# Fitting a helical minibinder to a TFIIS-type domain-containing protein

The target is a bacterial TFIIS-type domain-containing protein, and the sequence used here may cover only one domain of it. The binding site runs along two helices and the loop between them, where hydrophobic side chains lie among charged and polar ones.

Target sequence: MADLVTTVSTAISLATRLREISKNIEDAEFKNLLADLNLELADAKMKMAVLISENAEMKAKLDSLTSATGEPCPKCNNRTFQIVSTRAHPTFGDMGAKEREYKCSGCGFEESKLIKP

The binder is a 94-residue miniprotein that meets this site with its first and third helices.

Starting binder: SFLEVYTQIKQTQMEMTDIFIEITDEIIENDELSDEVKKEIKKLIKEFEKKIKKVNKIVKKIEKKGISSKELEEIAELFIELLEILKEIAEAAN

All structures and outcomes here are computed, and none has been checked by experiment. Each variant makes one change to the parent, meaning the best binder so far, and is compared with it.

## The two ends of helix 3

In the variant with A to M at position 90, predicted recognition of the target is better than in the parent. Near the end of helix 3, alanine only grazes the target's M1, L4 and V5, while methionine settles against the target's L4 and V8. The longer, flexible side chain probably reaches hydrophobic surface that a methyl group leaves uncovered. M90 is carried forward.

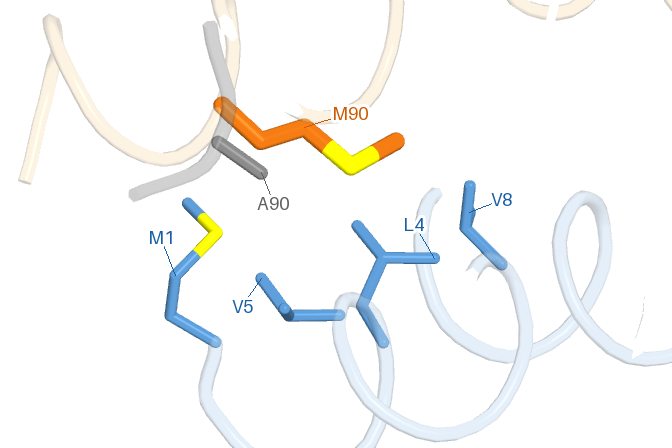
A to M at position 90, with the old side chain in gray, the new one in orange and target residues M1, L4, V5 and V8 in blue. These views use one predicted model apiece and draw its polar contacts as dashes; the discussion ignores those that don't recur across predictions.

Should the binder carry S to N at position 69, its affinity is expected to hold steady. At the start of helix 3, both side chains rest on the target's I25, and asparagine adds a hydrogen bond to the backbone of target K23. A bond at the rim may gain little over the bonds to water it replaces. The parent keeps S69.

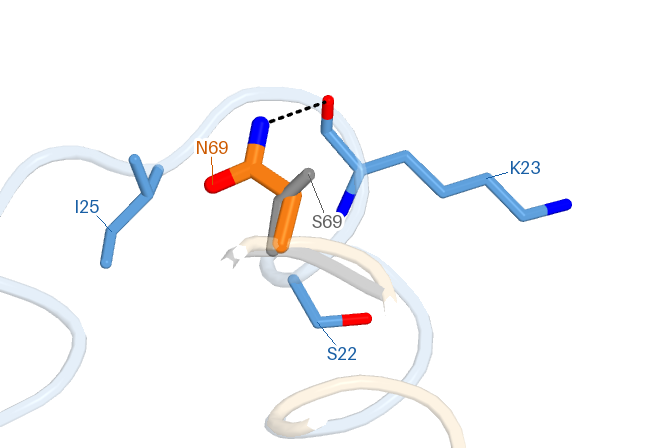
S to N at position 69, beside target residues S22, K23 and I25.

## Inward-facing positions on helices 1 and 3

Changing I to V at position 19 seems to hurt predicted binding. This helix 1 isoleucine lies against the target's L41, K45 and M48. Valine, one carbon shorter, keeps target K45 and picks up A44, but lets go of L41 and M48. Losing those large hydrophobic partners is a likely cause, and I19 stays.

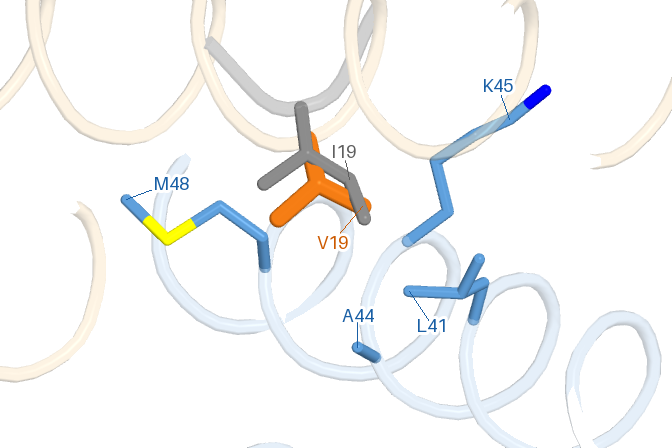
I to V at position 19, with target residues L41, A44, K45 and M48.

With A to F at position 76, modelled recognition improves over the parent. Alanine on helix 3 touches the target's L18 and R19. Phenylalanine keeps both and extends to the target's F30 and L34, spanning the two helices of the site. The gain plausibly comes from filling hydrophobic space that alanine leaves open. The new parent carries F76 as well as M90.

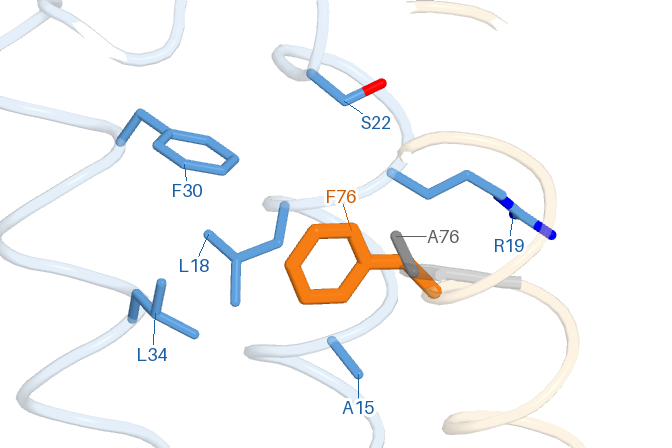
A to F at position 76, among target residues including L18, R19, F30 and L34.

## The start of helix 1

If the binder takes F to L at position 2, its predicted affinity stays about level. Phenylalanine only brushes I25 in the target's loop, and leucine sits on it more fully. Meanwhile, binder V5 and L72 give up contacts in the same area, so the effects may cancel. F2 remains.

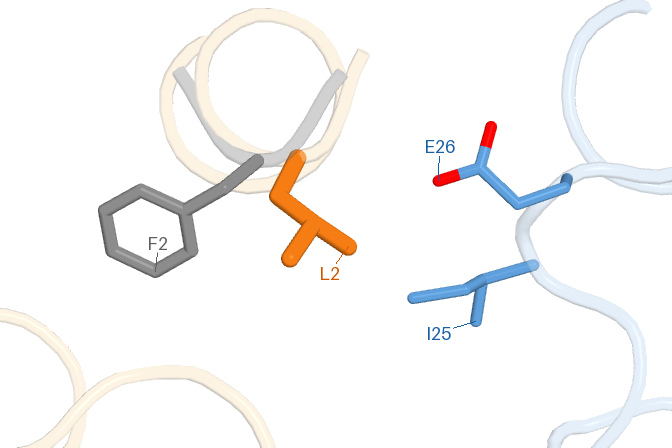
F to L at position 2, near target residues I25 and E26.

Going from V to I at position 5 seems not to matter for computed binding. Both residues lean on the target's I25 and F30, so the extra carbon finds no new partner. The parent keeps valine.

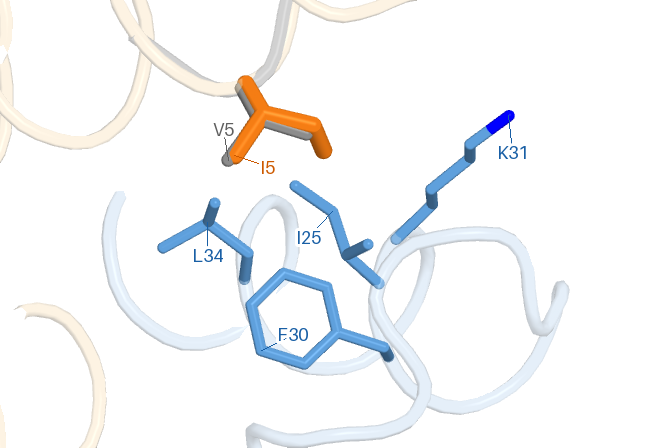
V to I at position 5, with target residues I25, F30, K31 and L34.

## The acidic flanks

In the variant with E to D at position 15, predicted recognition roughly equals the parent's. The shorter acid on helix 1 still touches the target's L41 and K45 and still forms a salt bridge with that lysine. Either length apparently reaches the positive charge, and E15 stays.

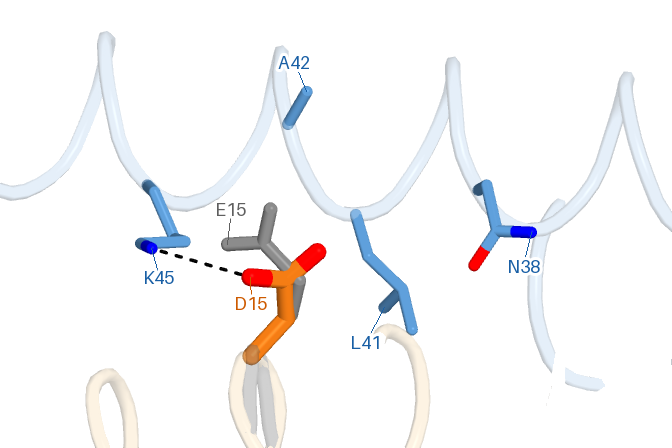
E to D at position 15, facing target residues N38, L41, A42 and K45.

Should the binder carry E to D at position 77, its modelled affinity hardly moves. Glutamate on helix 3 pairs with the target's R19. Aspartate preserves the salt bridge and also nestles against the arginine, with no evident benefit. The change is not kept.

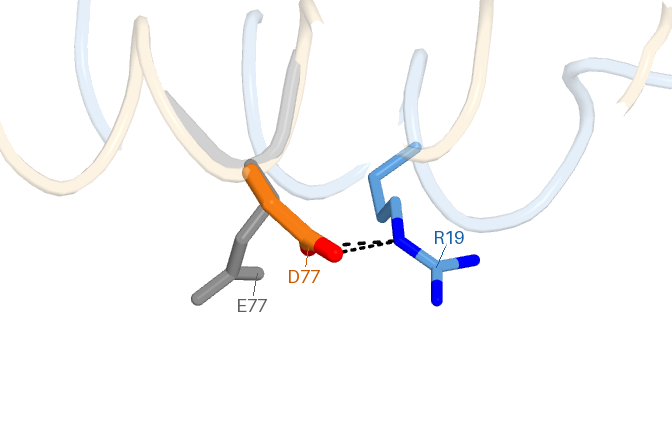
E to D at position 77, next to target residue R19.

Changing E to F at position 15 appears to make little difference to predicted binding. The salt bridge to target K45 disappears, while the ring lies across the target's N38, L41, A42 and K45. Broader packing may make up for the lost charge pair, or the pair may contribute little in the first place. The parent again keeps E15.

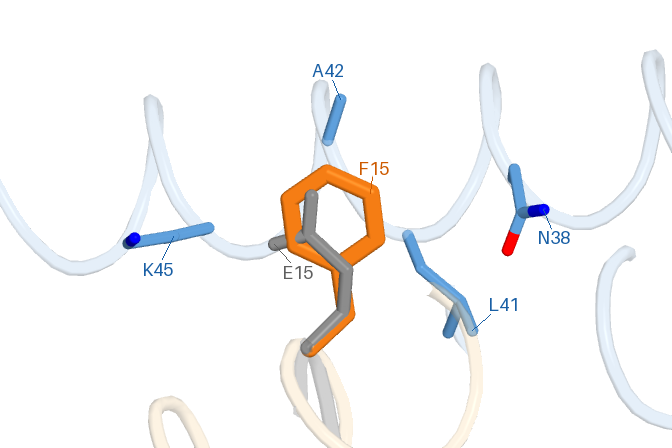
E to F at position 15, with target residues N38, L41, A42 and K45.

## From the middle of helix 3 to the tail

With E to D at position 84, computed recognition is on a par with the parent. Glutamate rests against the target's I12, presumably through its carbon stem, and the shorter aspartate scarcely reaches it. That contact seems to count for little. E84 remains.

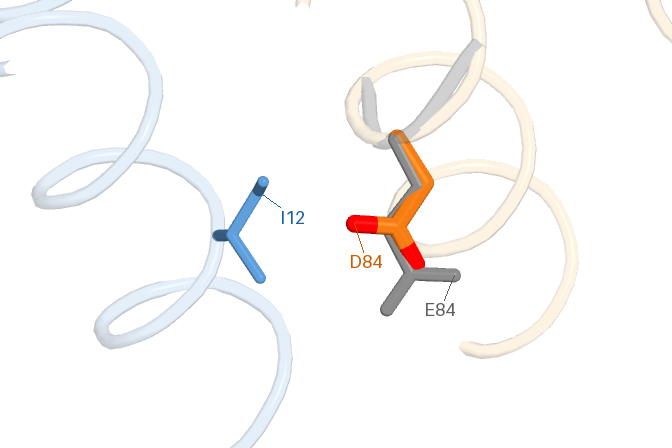
E to D at position 84, beside target residue I12.

Give the binder I to H at position 80, and its predicted affinity falls sharply. Isoleucine fits against the target's A15, T16 and R19, whereas histidine makes only glancing contact with the target's I12, A15 and T16. A flat, polar ring is probably a poor substitute for a branched hydrocarbon over the small target alanine, and its nitrogens gain no hydrogen bond to the target in return. I80 stays.

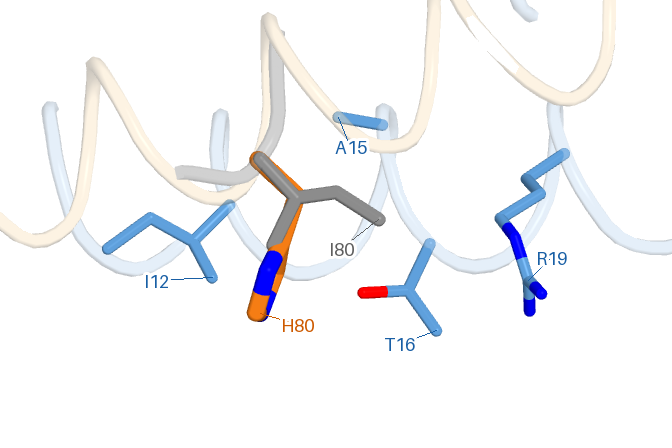
I to H at position 80, with target residues I12, A15, T16 and R19.

Changing N to E at position 94 looks neutral for modelled binding. The binder's last residue touches the target's M1 either way, and the new negative charge forms no salt bridge with the target. The parent keeps N94.

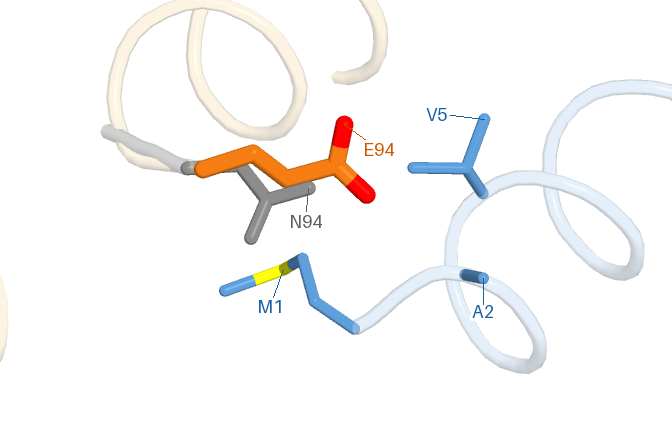
N to E at position 94, near target residues M1, A2 and V5.

## Charged positions on helices 1 and 2

In the variant with D to A at position 18, predicted recognition is much the same as the parent's. Aspartate on helix 1 forms a salt bridge with target K45, and alanine keeps only a packing contact with it. Binder E15 still pairs with that lysine, which may make the aspartate redundant. The change is not carried forward.

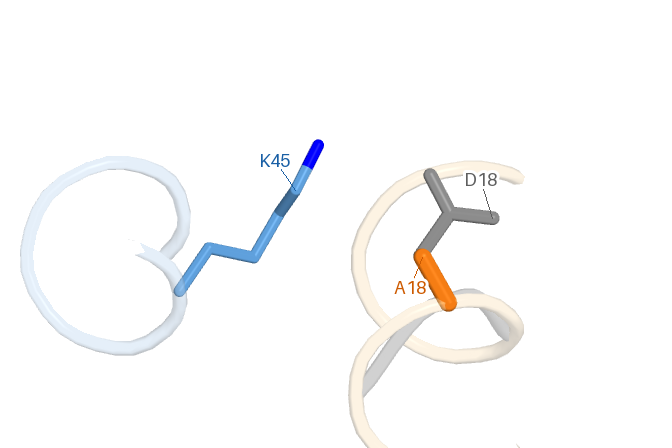
D to A at position 18, beside target residue K45.

Should the binder carry K to E at position 50, its affinity is expected to stay about where it is. This position is on helix 2, and neither side chain has a lasting contact with the target, which probably explains why even a charge reversal is tolerated. K50 stays.

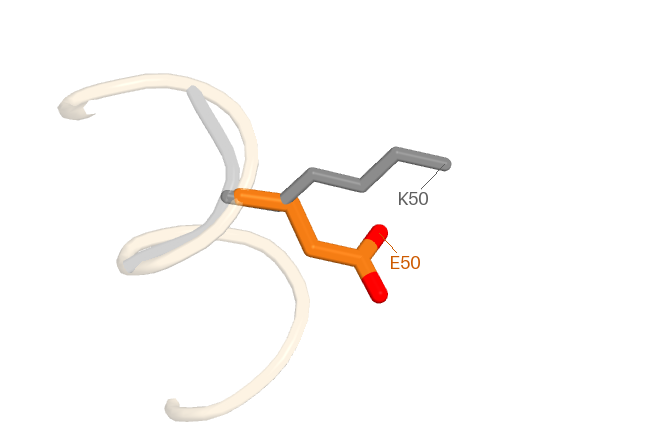
K to E at position 50, with no target residue close enough to be drawn.

## Along the hydrophobic face

Changing L to I at position 83 seems to have little effect on predicted binding. Both isomers sit on the target's A11 and I12 from helix 3, and isoleucine also reaches target L41. Further along, binder M90 loses touch with the target's M1 and V5, perhaps offsetting that addition. The parent keeps L83.

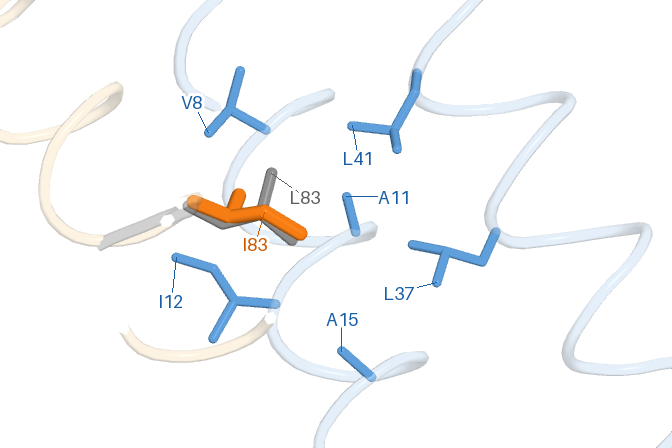
L to I at position 83, among target residues including A11, I12 and L41.

With I to L at position 23, modelled recognition is close to the parent's. Either side chain on helix 1 meets the target's M48, whose flexibility may let it accommodate both branching patterns. I23 remains.

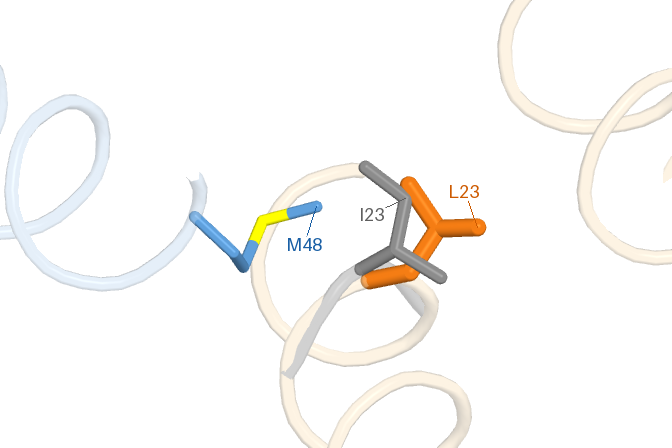
I to L at position 23, next to target residue M48.

If the binder takes M to H at position 90, its predicted affinity drops. In the current parent, methionine stretches across the target's M1, L4, V5 and V8, and of these histidine holds only L4. Since alanine also does less well here, the position seems to want both reach and a nonpolar surface. M90 stays.

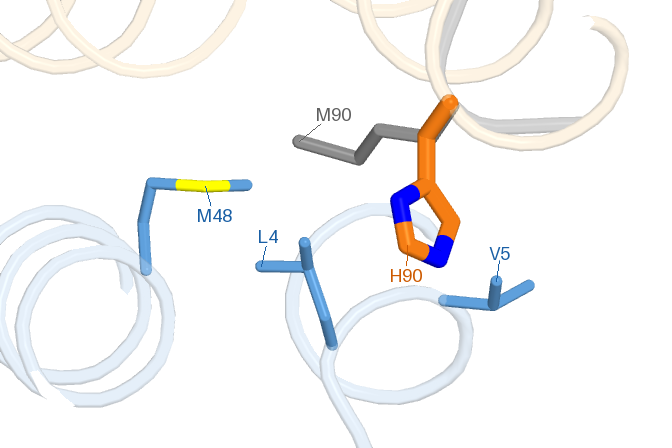
M to H at position 90, with target residues L4, V5 and M48.

Going from F to I at position 76 seems not to matter for computed binding. Isoleucine keeps the target's L18, R19 and F30 but no longer reaches L34. This suggests that the earlier gain over alanine needs neither an aromatic ring nor target L34, and that enough hydrophobic bulk to reach target F30 may suffice. The parent keeps F76.

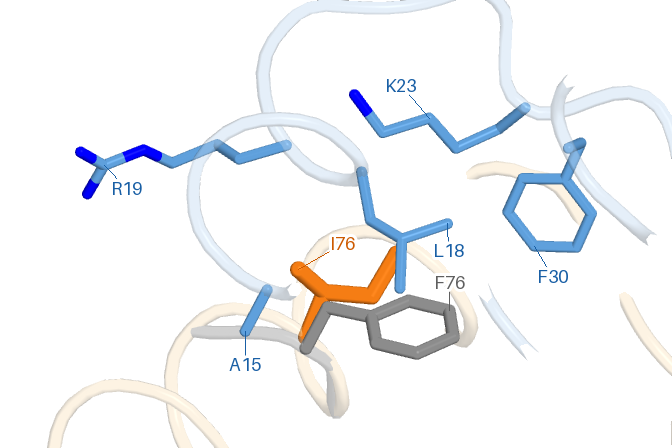
F to I at position 76, among target residues including L18, R19 and F30.

## The whole interface

The best design combines A to M at position 90 with A to F at position 76. It is predicted to bind far better than the starting binder, and its interface is modelled with confidence.

Final binder: SFLEVYTQIKQTQMEMTDIFIEITDEIIENDELSDEVKKEIKKLIKEFEKKIKKVNKIVKKIEKKGISSKELEEIFELFIELLEILKEIMEAAN

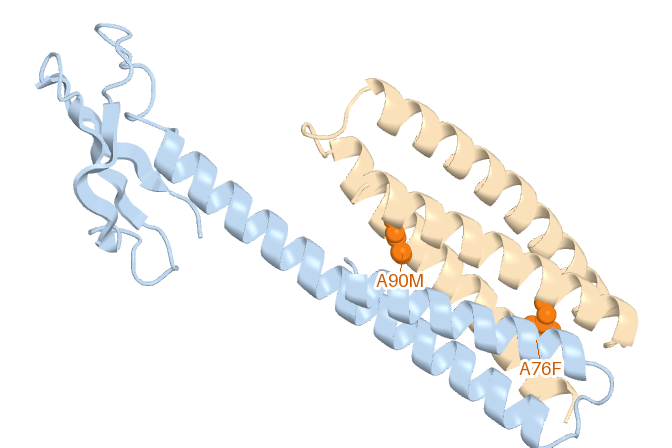
The final complex, with the target in pale blue, the binder in pale orange and the binder's changed side chains, F76 and M90, as orange spheres.

The predictions favor a binder that covers the target's nonpolar surface with hydrophobic side chains long enough to reach it. On helix 3, that means a bulky residue such as F or I at position 76, extending toward target F30; isoleucine at 80, over target A15 and T16; and a long, flexible methionine at 90, against target L4 and V8. On helix 1, position 19 does better with isoleucine, which spans target L41 and M48.

There is more freedom elsewhere. The hydrophobic swaps tried at binder positions 2, 5, 23 and 83 leave predicted binding about the same, as do the changes to polar and charged positions. Either salt bridge to target K45 can go, although no variant removes both, or the one to target R19. What the predictions advise against is too small a side chain at 19, 76 or 90, and histidine in place of the hydrophobic residue at 90 or, above all, at 80.